# Side-chain edits at a nanobody interface with LpqH

The site on the mycobacterial lipoprotein LpqH posed a mixed chemical problem. Its strands carried glycines and small polar residues alongside aliphatic side chains and an arginine, while an adjoining loop presented aspartate, methionine and leucine. The binder, a nanobody (VHH), faced nonpolar surface, charged groups and exposed backbone close together.

Target sequence: MVCSTNEGRFSIAVGDMLTGVIVGLEPDASAVHSAGLGTVDGVVLSFTEGAPGNNATATKTGNSYKISGTATGVDNAGQQVSKTFEVDATCP

Starting nanobody: QVQLQESGGGSVQAGGSLKLSCAASGRVSSLPIVGWFRQAPGQDREFVATIYENGSTDYADSVKGRFTISRDNAKNTGYLQMNSLKPEDTAVYYCAAWVIGPSSKWDFERYWGQGTQVTVSS

A model of the two together, with the target as the first chain:
Amino acid sequence: MVCSTNEGRFSIAVGDMLTGVIVGLEPDASAVHSAGLGTVDGVVLSFTEGAPGNNATATKTGNSYKISGTATGVDNAGQQVSKTFEVDATCP
Amino acid sequence: QVQLQESGGGSVQAGGSLKLSCAASGRVSSLPIVGWFRQAPGQDREFVATIYENGSTDYADSVKGRFTISRDNAKNTGYLQMNSLKPEDTAVYYCAAWVIGPSSKWDFERYWGQGTQVTVSS
């Protein structure tokens, strides 16, 4: 789990490059801007702030973040797929 | 879109060294996270190394002390320096990266390269 800030972008990466999730959010957890979940059951899933069917919220307690929401993707048949996600992380 | 191109693979004797490169091209602003994986015939894909946006690194136990991951942010290129190679390191090596596209600083997408063969003879 890695928390980083680069050029005004705060992000939390959890898991490895194969199975992991990356979340872009405000450091004070006031807004979640994006999340990449990678490929889940053959479907690329992501959360994008403002996109239809997409939502996410975060809370911060001390250095700990709880992020939850709904990400979407499109399957091989062209149907939208939605999945909920939750990320718990503690930044140093 | 974005493509990751590995290079630097080849054949080498045990104890030798190789340096792999993973260059991102297309609509890329940055590569915040770069990783390397490998797959030997008949085996599952195995984690090798990751370098994160803050510069921290993580390695598989089997390669610690022999392999070094690095990145050149100006070139959007990741590297894997492989020293003290063993026949057990023989595999196709794949790079993977989270990239930031040009549309938004929040535009994270994960890409995989096509792989490069590394063969270590005893």

All structures and outcomes described here came from prediction, not from measurement. Residues are numbered sequentially along each chain rather than by an antibody convention, and every edit was made in the binder.

## Pro32Leu

The first mutant replaced Pro32 in CDR1, which only grazed target Arg9. The modeled complex suggested that Pro32Leu tightened binding relative to the starting nanobody, and the mutant became the working design. Leu32 packed against target Ile22, although binder Lys105 lost its hydrogen bond to the backbone of target Gly8. The added aliphatic contact probably outweighed that loss.

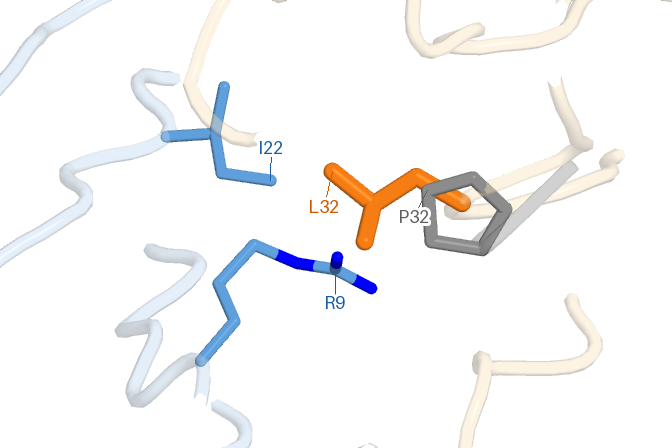
Pro32Leu with target Arg9 and Ile22, showing the old side chain in gray, the new one in orange and target residues in blue. The close-ups each come from a single predicted structure, whose polar contacts are dashed; a bond that most other predictions lack is treated as absent in the text.

## Leu32Phe and Phe108Ile

This mutant combined Leu32Phe with Phe108Ile. Leu32 had touched target Ile22, while Phe108 in CDR3 had covered target Arg9, Ile22, Val23, Gly24 and Ser34. Predicted binding after the two edits was sharply reduced, and neither was kept. The nanobody could no longer be placed reliably on the target. Crowding at position 32 or loss of the ring at 108 could have been responsible.

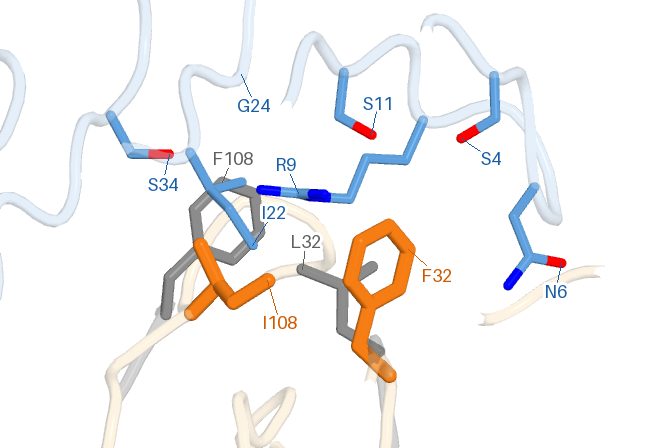
Leu32Phe and Phe108Ile with target residues including Arg9, Ile22, Gly24 and Ser34.

## Phe108Asn

Phe108Asn alone put a small amide in place of the ring that lay across target Arg9, Ile22, Val23, Gly24 and Ser34. Binding was predicted to be far worse than that of the working design, so Phe108 stayed. No dependable bound structure emerged. Glycine leaves a strand's surface open to a broad, flat side chain, and asparagine was probably too small and polar to cover it.

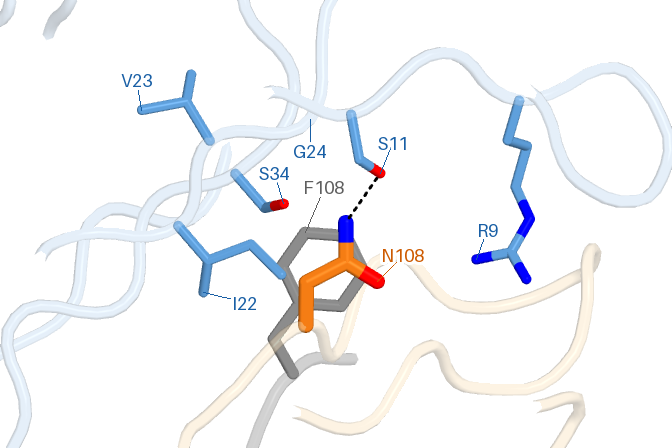
Phe108Asn with target residues including Arg9, Ile22, Val23 and Gly24.

## Trp98Arg

Trp98Arg replaced a CDR3 indole that contacted target Met17, Ile22 and Gly36. The mutant's affinity was estimated to be lower than that of the working design, and the edit was dropped. Arg98 retained only the Ile22 contact, while binder Trp106 gained one with target Leu25. A flexible, charged side chain was apparently a poor substitute on this nonpolar patch.

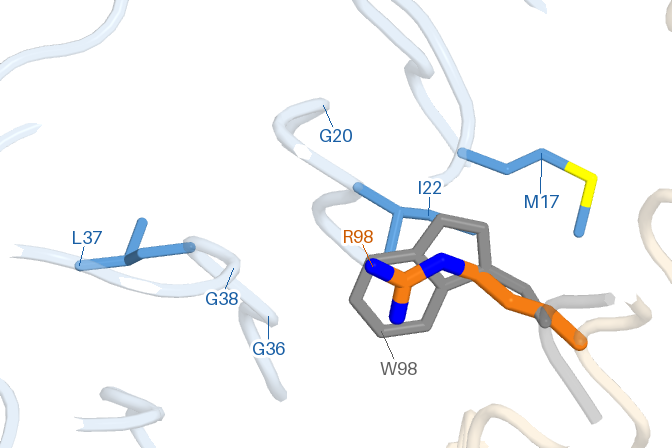
Trp98Arg with target residues including Met17, Ile22 and Gly36.

## Ile100Asp

Ile100Asp introduced a carboxylate where CDR3 rested against target Arg9. The computed effect, judged against the working design, was a large reduction in binding, and Ile100 was retained. The model gave no trustworthy placement for the mutant. Although aspartate can pair with arginine, this position more likely needed nonpolar packing against the arginine side chain.

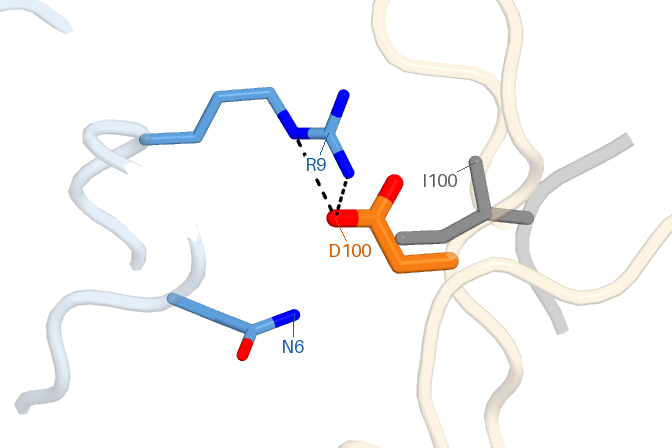
Ile100Asp with target Asn6 and Arg9.

## Arg110Tyr

Arg110Tyr changed a CDR3 residue that touched target Met17 and hydrogen-bonded to the backbone of both Met17 and Leu18. The edit pushed predicted binding upward and entered the working design.

Tyr110 kept both interactions with target Met17, gave up the Leu18 bond and reached target Gly38. Binder Thr50 and Tyr52 gained contacts with target Met17 and Ala13, respectively. Binder Lys105 recovered its bond to target Gly8, while binder Trp98 lost touch with Met17. The benefit may have come from these distributed adjustments as much as from the ring.

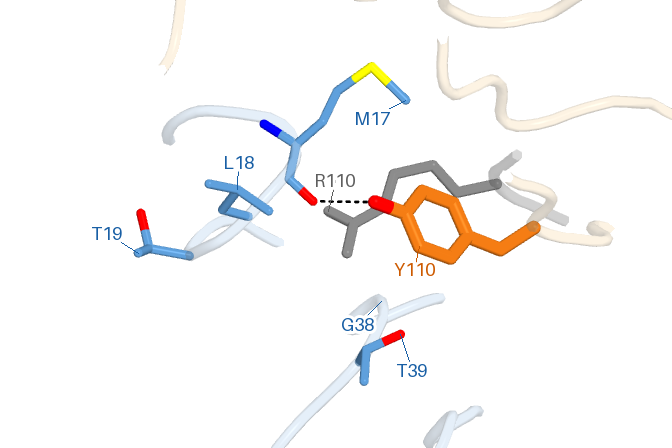
Arg110Tyr with target residues including Met17, Leu18 and Gly38.

## Tyr110Gln

Tyr110Gln replaced the tyrosine that lay against target Met17 and Gly38 and bonded to the Met17 backbone. The modeled complex suggested essentially no change in binding, and the working design kept Tyr110. Gln110 preserved the hydrogen bond and the Gly38 contact. Binder Ala96 and Trp98 now touched target Met17 in place of residues 50 and 110, and binder Phe37 reached target Asp16, which plausibly compensated for the missing ring.

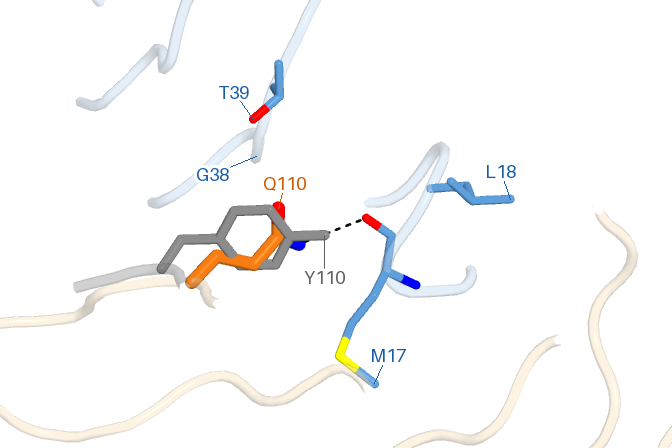
Tyr110Gln with target Met17, Leu18, Gly38 and Thr39.

## Tyr110Lys

Tyr110Lys placed a positive charge at the same position beside target Met17 and Gly38. Predicted binding was about unchanged, and the edit was not adopted. Lys110 maintained the packing and backbone bond with Met17 but not the Gly38 contact. Binder Trp98 replaced Thr50 against Met17, and binder Ile33 separated from target Ile22. The position appeared to tolerate a long, flexible cation.

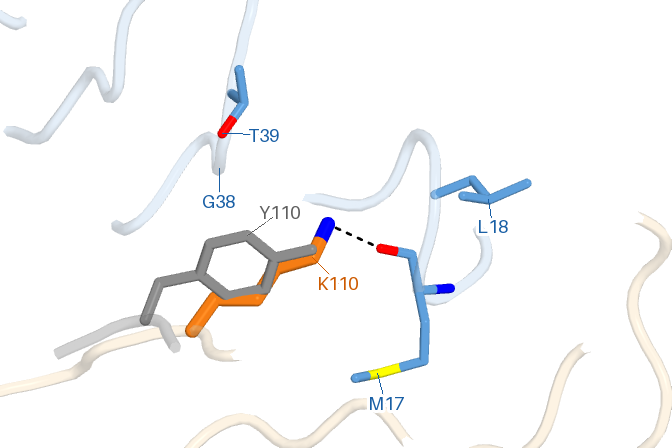
Tyr110Lys with target Met17, Leu18, Gly38 and Thr39.

## Gly35Leu

Gly35Leu added a side chain at a CDR1 position that had only marginal contact with target Met17. Modeled binding was worse than that of the working design, so the glycine remained. Leu35 merely brushed target Gly20, and binder Ile33, Phe37 and Thr50 all lost contact with Met17. Binder Phe47 picked up Met17, and binder Trp98 bonded to the Gly20 backbone. The leucine probably took up space that had accommodated the methionine.

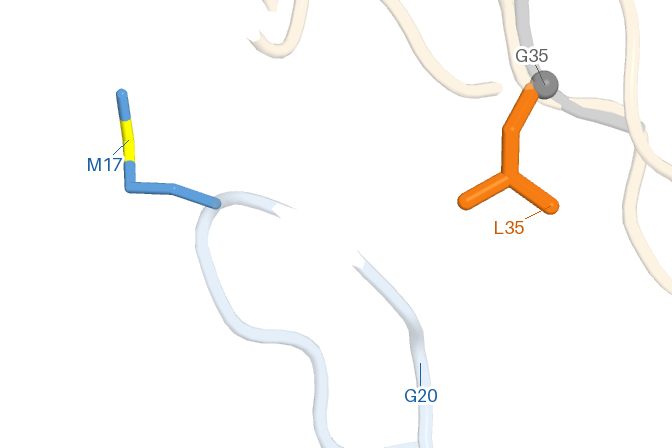
Gly35Leu with target Met17 and Gly20.

## Ile33Pro and Phe108Asn

This mutant paired Ile33Pro with Phe108Asn. Ile33 in CDR1 had touched target Met17 and Ile22, and Phe108 had touched target Arg9, Ile22, Gly24 and Ser34. Affinity was estimated to be far lower than that of the working design, and both edits were discarded. The binding geometry was too uncertain to interpret. Phe108Asn alone had already caused a large predicted loss, so the proline's contribution remained unknown.

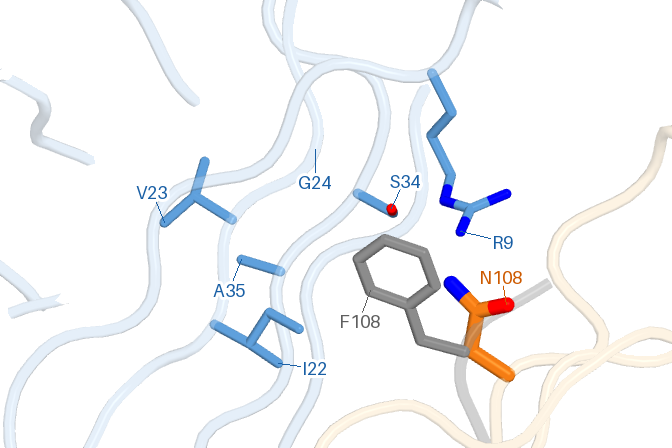
Phe108Asn in the double mutant, laid onto the earlier design's pose, with target residues including Arg9, Ile22, Gly24 and Ser34.

## Tyr110Asp

Tyr110Asp substituted a short acid for the tyrosine contacting target Met17 and Gly38. Its predicted effect on binding was a reduction, leaving the working design as it was. Asp110 touched Gly38 but neither packed against Met17 nor bonded to its backbone. The surrounding contacts shifted just as they had with glutamine, which pointed to the carboxylate itself. That group is costly to desolvate and poorly matched to backbone carbonyls.

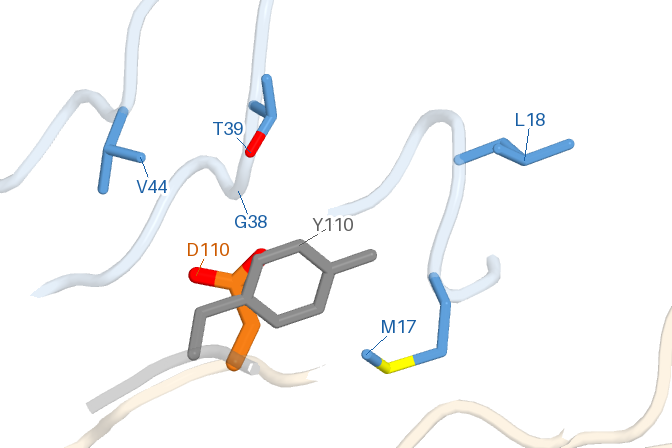
Tyr110Asp with target residues including Met17, Gly38 and Val44.

## Tyr52Thr

Tyr52Thr shortened a CDR2 residue that contacted target Val2 and Ala13 and hydrogen-bonded to the backbone of target Gly15. The edit drove predicted binding steeply downward and was not kept. Thr52 reached only Val2, and binder Ile33 lost contact with target Ile22. Threonine retained a hydroxyl but presumably lacked the length to bridge the strands and the loop.

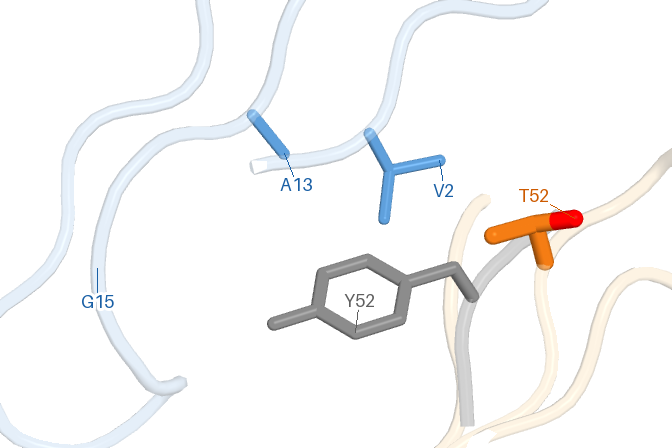
Tyr52Thr with target Val2, Ala13 and Gly15.

## Thr50Val

Thr50Val exchanged a hydroxyl for a methyl group at a CDR2 position touching target Met17. The modeled complex suggested no appreciable change in binding, and the working design retained threonine. Val50 made the same contact, with no changes elsewhere, so the hydroxyl seemed to matter little.

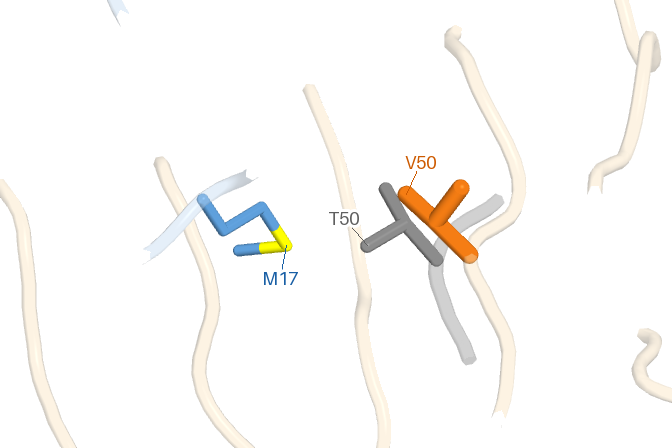
Thr50Val with target Met17.

## Tyr110Phe

Tyr110Phe removed the hydroxyl from the residue that bonded to the target Met17 backbone and packed against Met17 and Gly38. Binding after this edit was predicted to improve, and it was carried forward. Phe110 traded those interactions for contact with target Val44, while binder Phe108 gained target Ala35. The hydrogen bond was evidently dispensable. With no hydroxyl to satisfy, the ring may have been free to settle on nonpolar surface.

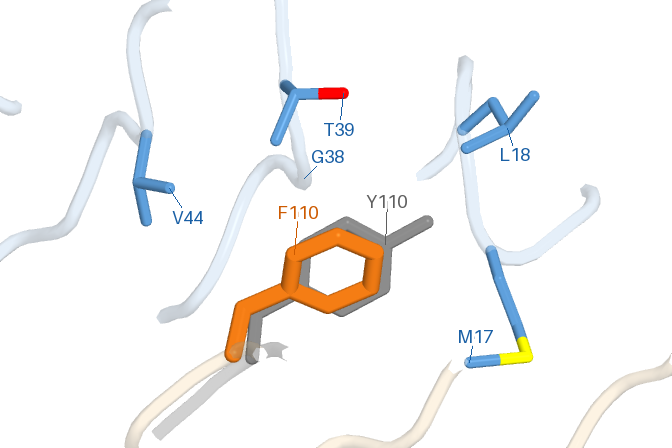
Tyr110Phe with target residues including Met17, Gly38 and Val44.

## Ile33Glu and Thr50Ile

Ile33Glu and Thr50Ile were introduced together. Ile33 had contacted target Met17 and Ile22, whereas Thr50 by now only skimmed Met17. Computed binding was better than that of the working design, and both edits were adopted.

Glu33 kept the contact with target Ile22, and Ile50 packed against target Met17. Binder Phe110 added target Met17 and Gly38, and binder Phe47 met target Asp16. Closer packing around the methionine was a plausible cause, but neither edit was tested alone.

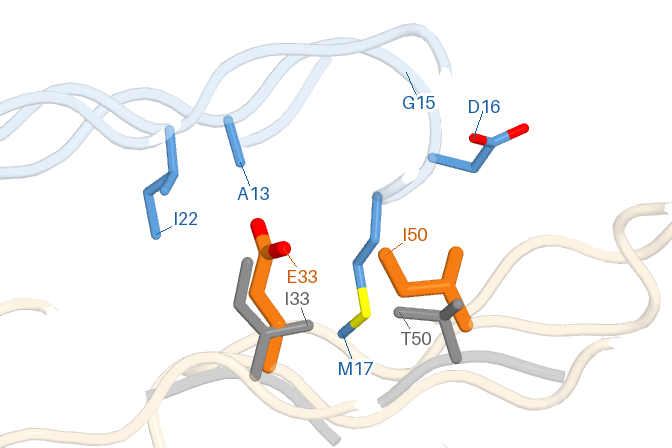
Ile33Glu and Thr50Ile with target residues including Asp16, Met17 and Ile22.

## Glu53Tyr

Glu53Tyr replaced a CDR2 glutamate that formed a salt bridge with target Arg9 and both packed against and hydrogen-bonded to target Asn6. The mutant's affinity was estimated to be far below that of the working design, and Glu53 was kept. Tyr53 still touched Asn6 and bonded to it through the binder backbone, but the salt bridge was gone. Binder Tyr52 also lost target Ala13 and Gly15, and binder Phe47 lost target Asp16. The charge pair probably helped hold CDR2 in position.

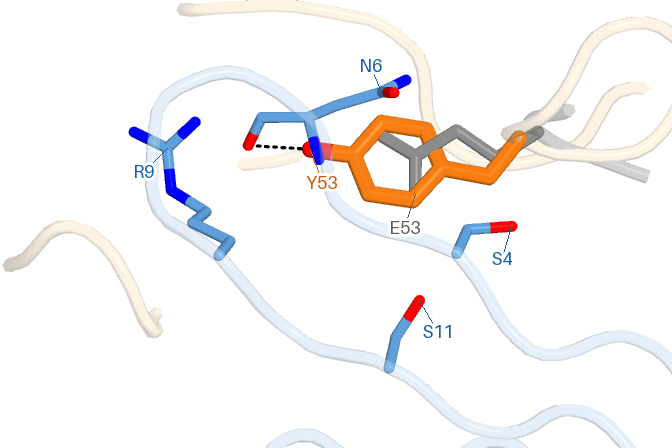
Glu53Tyr with target Ser4, Asn6, Arg9 and Ser11.

## The resulting design and the preferences of the site

The best design overall carried Pro32Leu, Ile33Glu, Thr50Ile and Arg110Phe. It was predicted to bind far better than the starting nanobody, and its interface was modeled with confidence.

Final sequence: QVQLQESGGGSVQAGGSLKLSCAASGRVSSLLEVGWFRQAPGQDREFVAIIYENGSTDYADSVKGRFTISRDNAKNTGYLQMNSLKPEDTAVYYCAAWVIGPSSKWDFEFYWGQGTQVTVSS

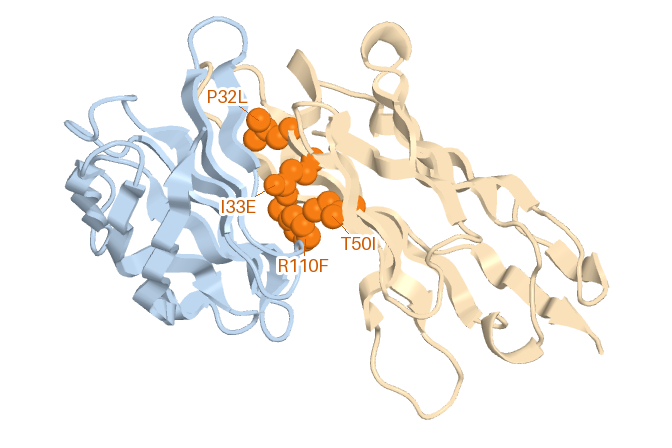
The final complex, with the target in pale blue, the binder in pale orange and the side chains that differ from the start as orange spheres.

The predictions favored large aromatic side chains over the target's glycine-rich strands, with binder Phe108 across target Ile22 and Gly24 and binder Trp98 across target Ile22 and Gly36. Binder Trp106 also covered the strands but was never varied. Around target Arg9, they favored an acid at binder position 53 and an aliphatic residue at 100. Binder Tyr52 supplied the reach to bond with the target loop, and leucine at binder position 32 added packing against target Ile22.

Near target Met17, the favored arrangement left room at binder Gly35 and included Glu33 and Ile50, which were supported only as a pair. Binder position 110 was more permissive: phenylalanine fared best, while tyrosine, glutamine and lysine were comparable. The predictions argued against aspartate at 100 or 110, arginine at 98, added bulk at 35, loss of the rings at 52 or 108, and removal of the salt bridge made by Glu53.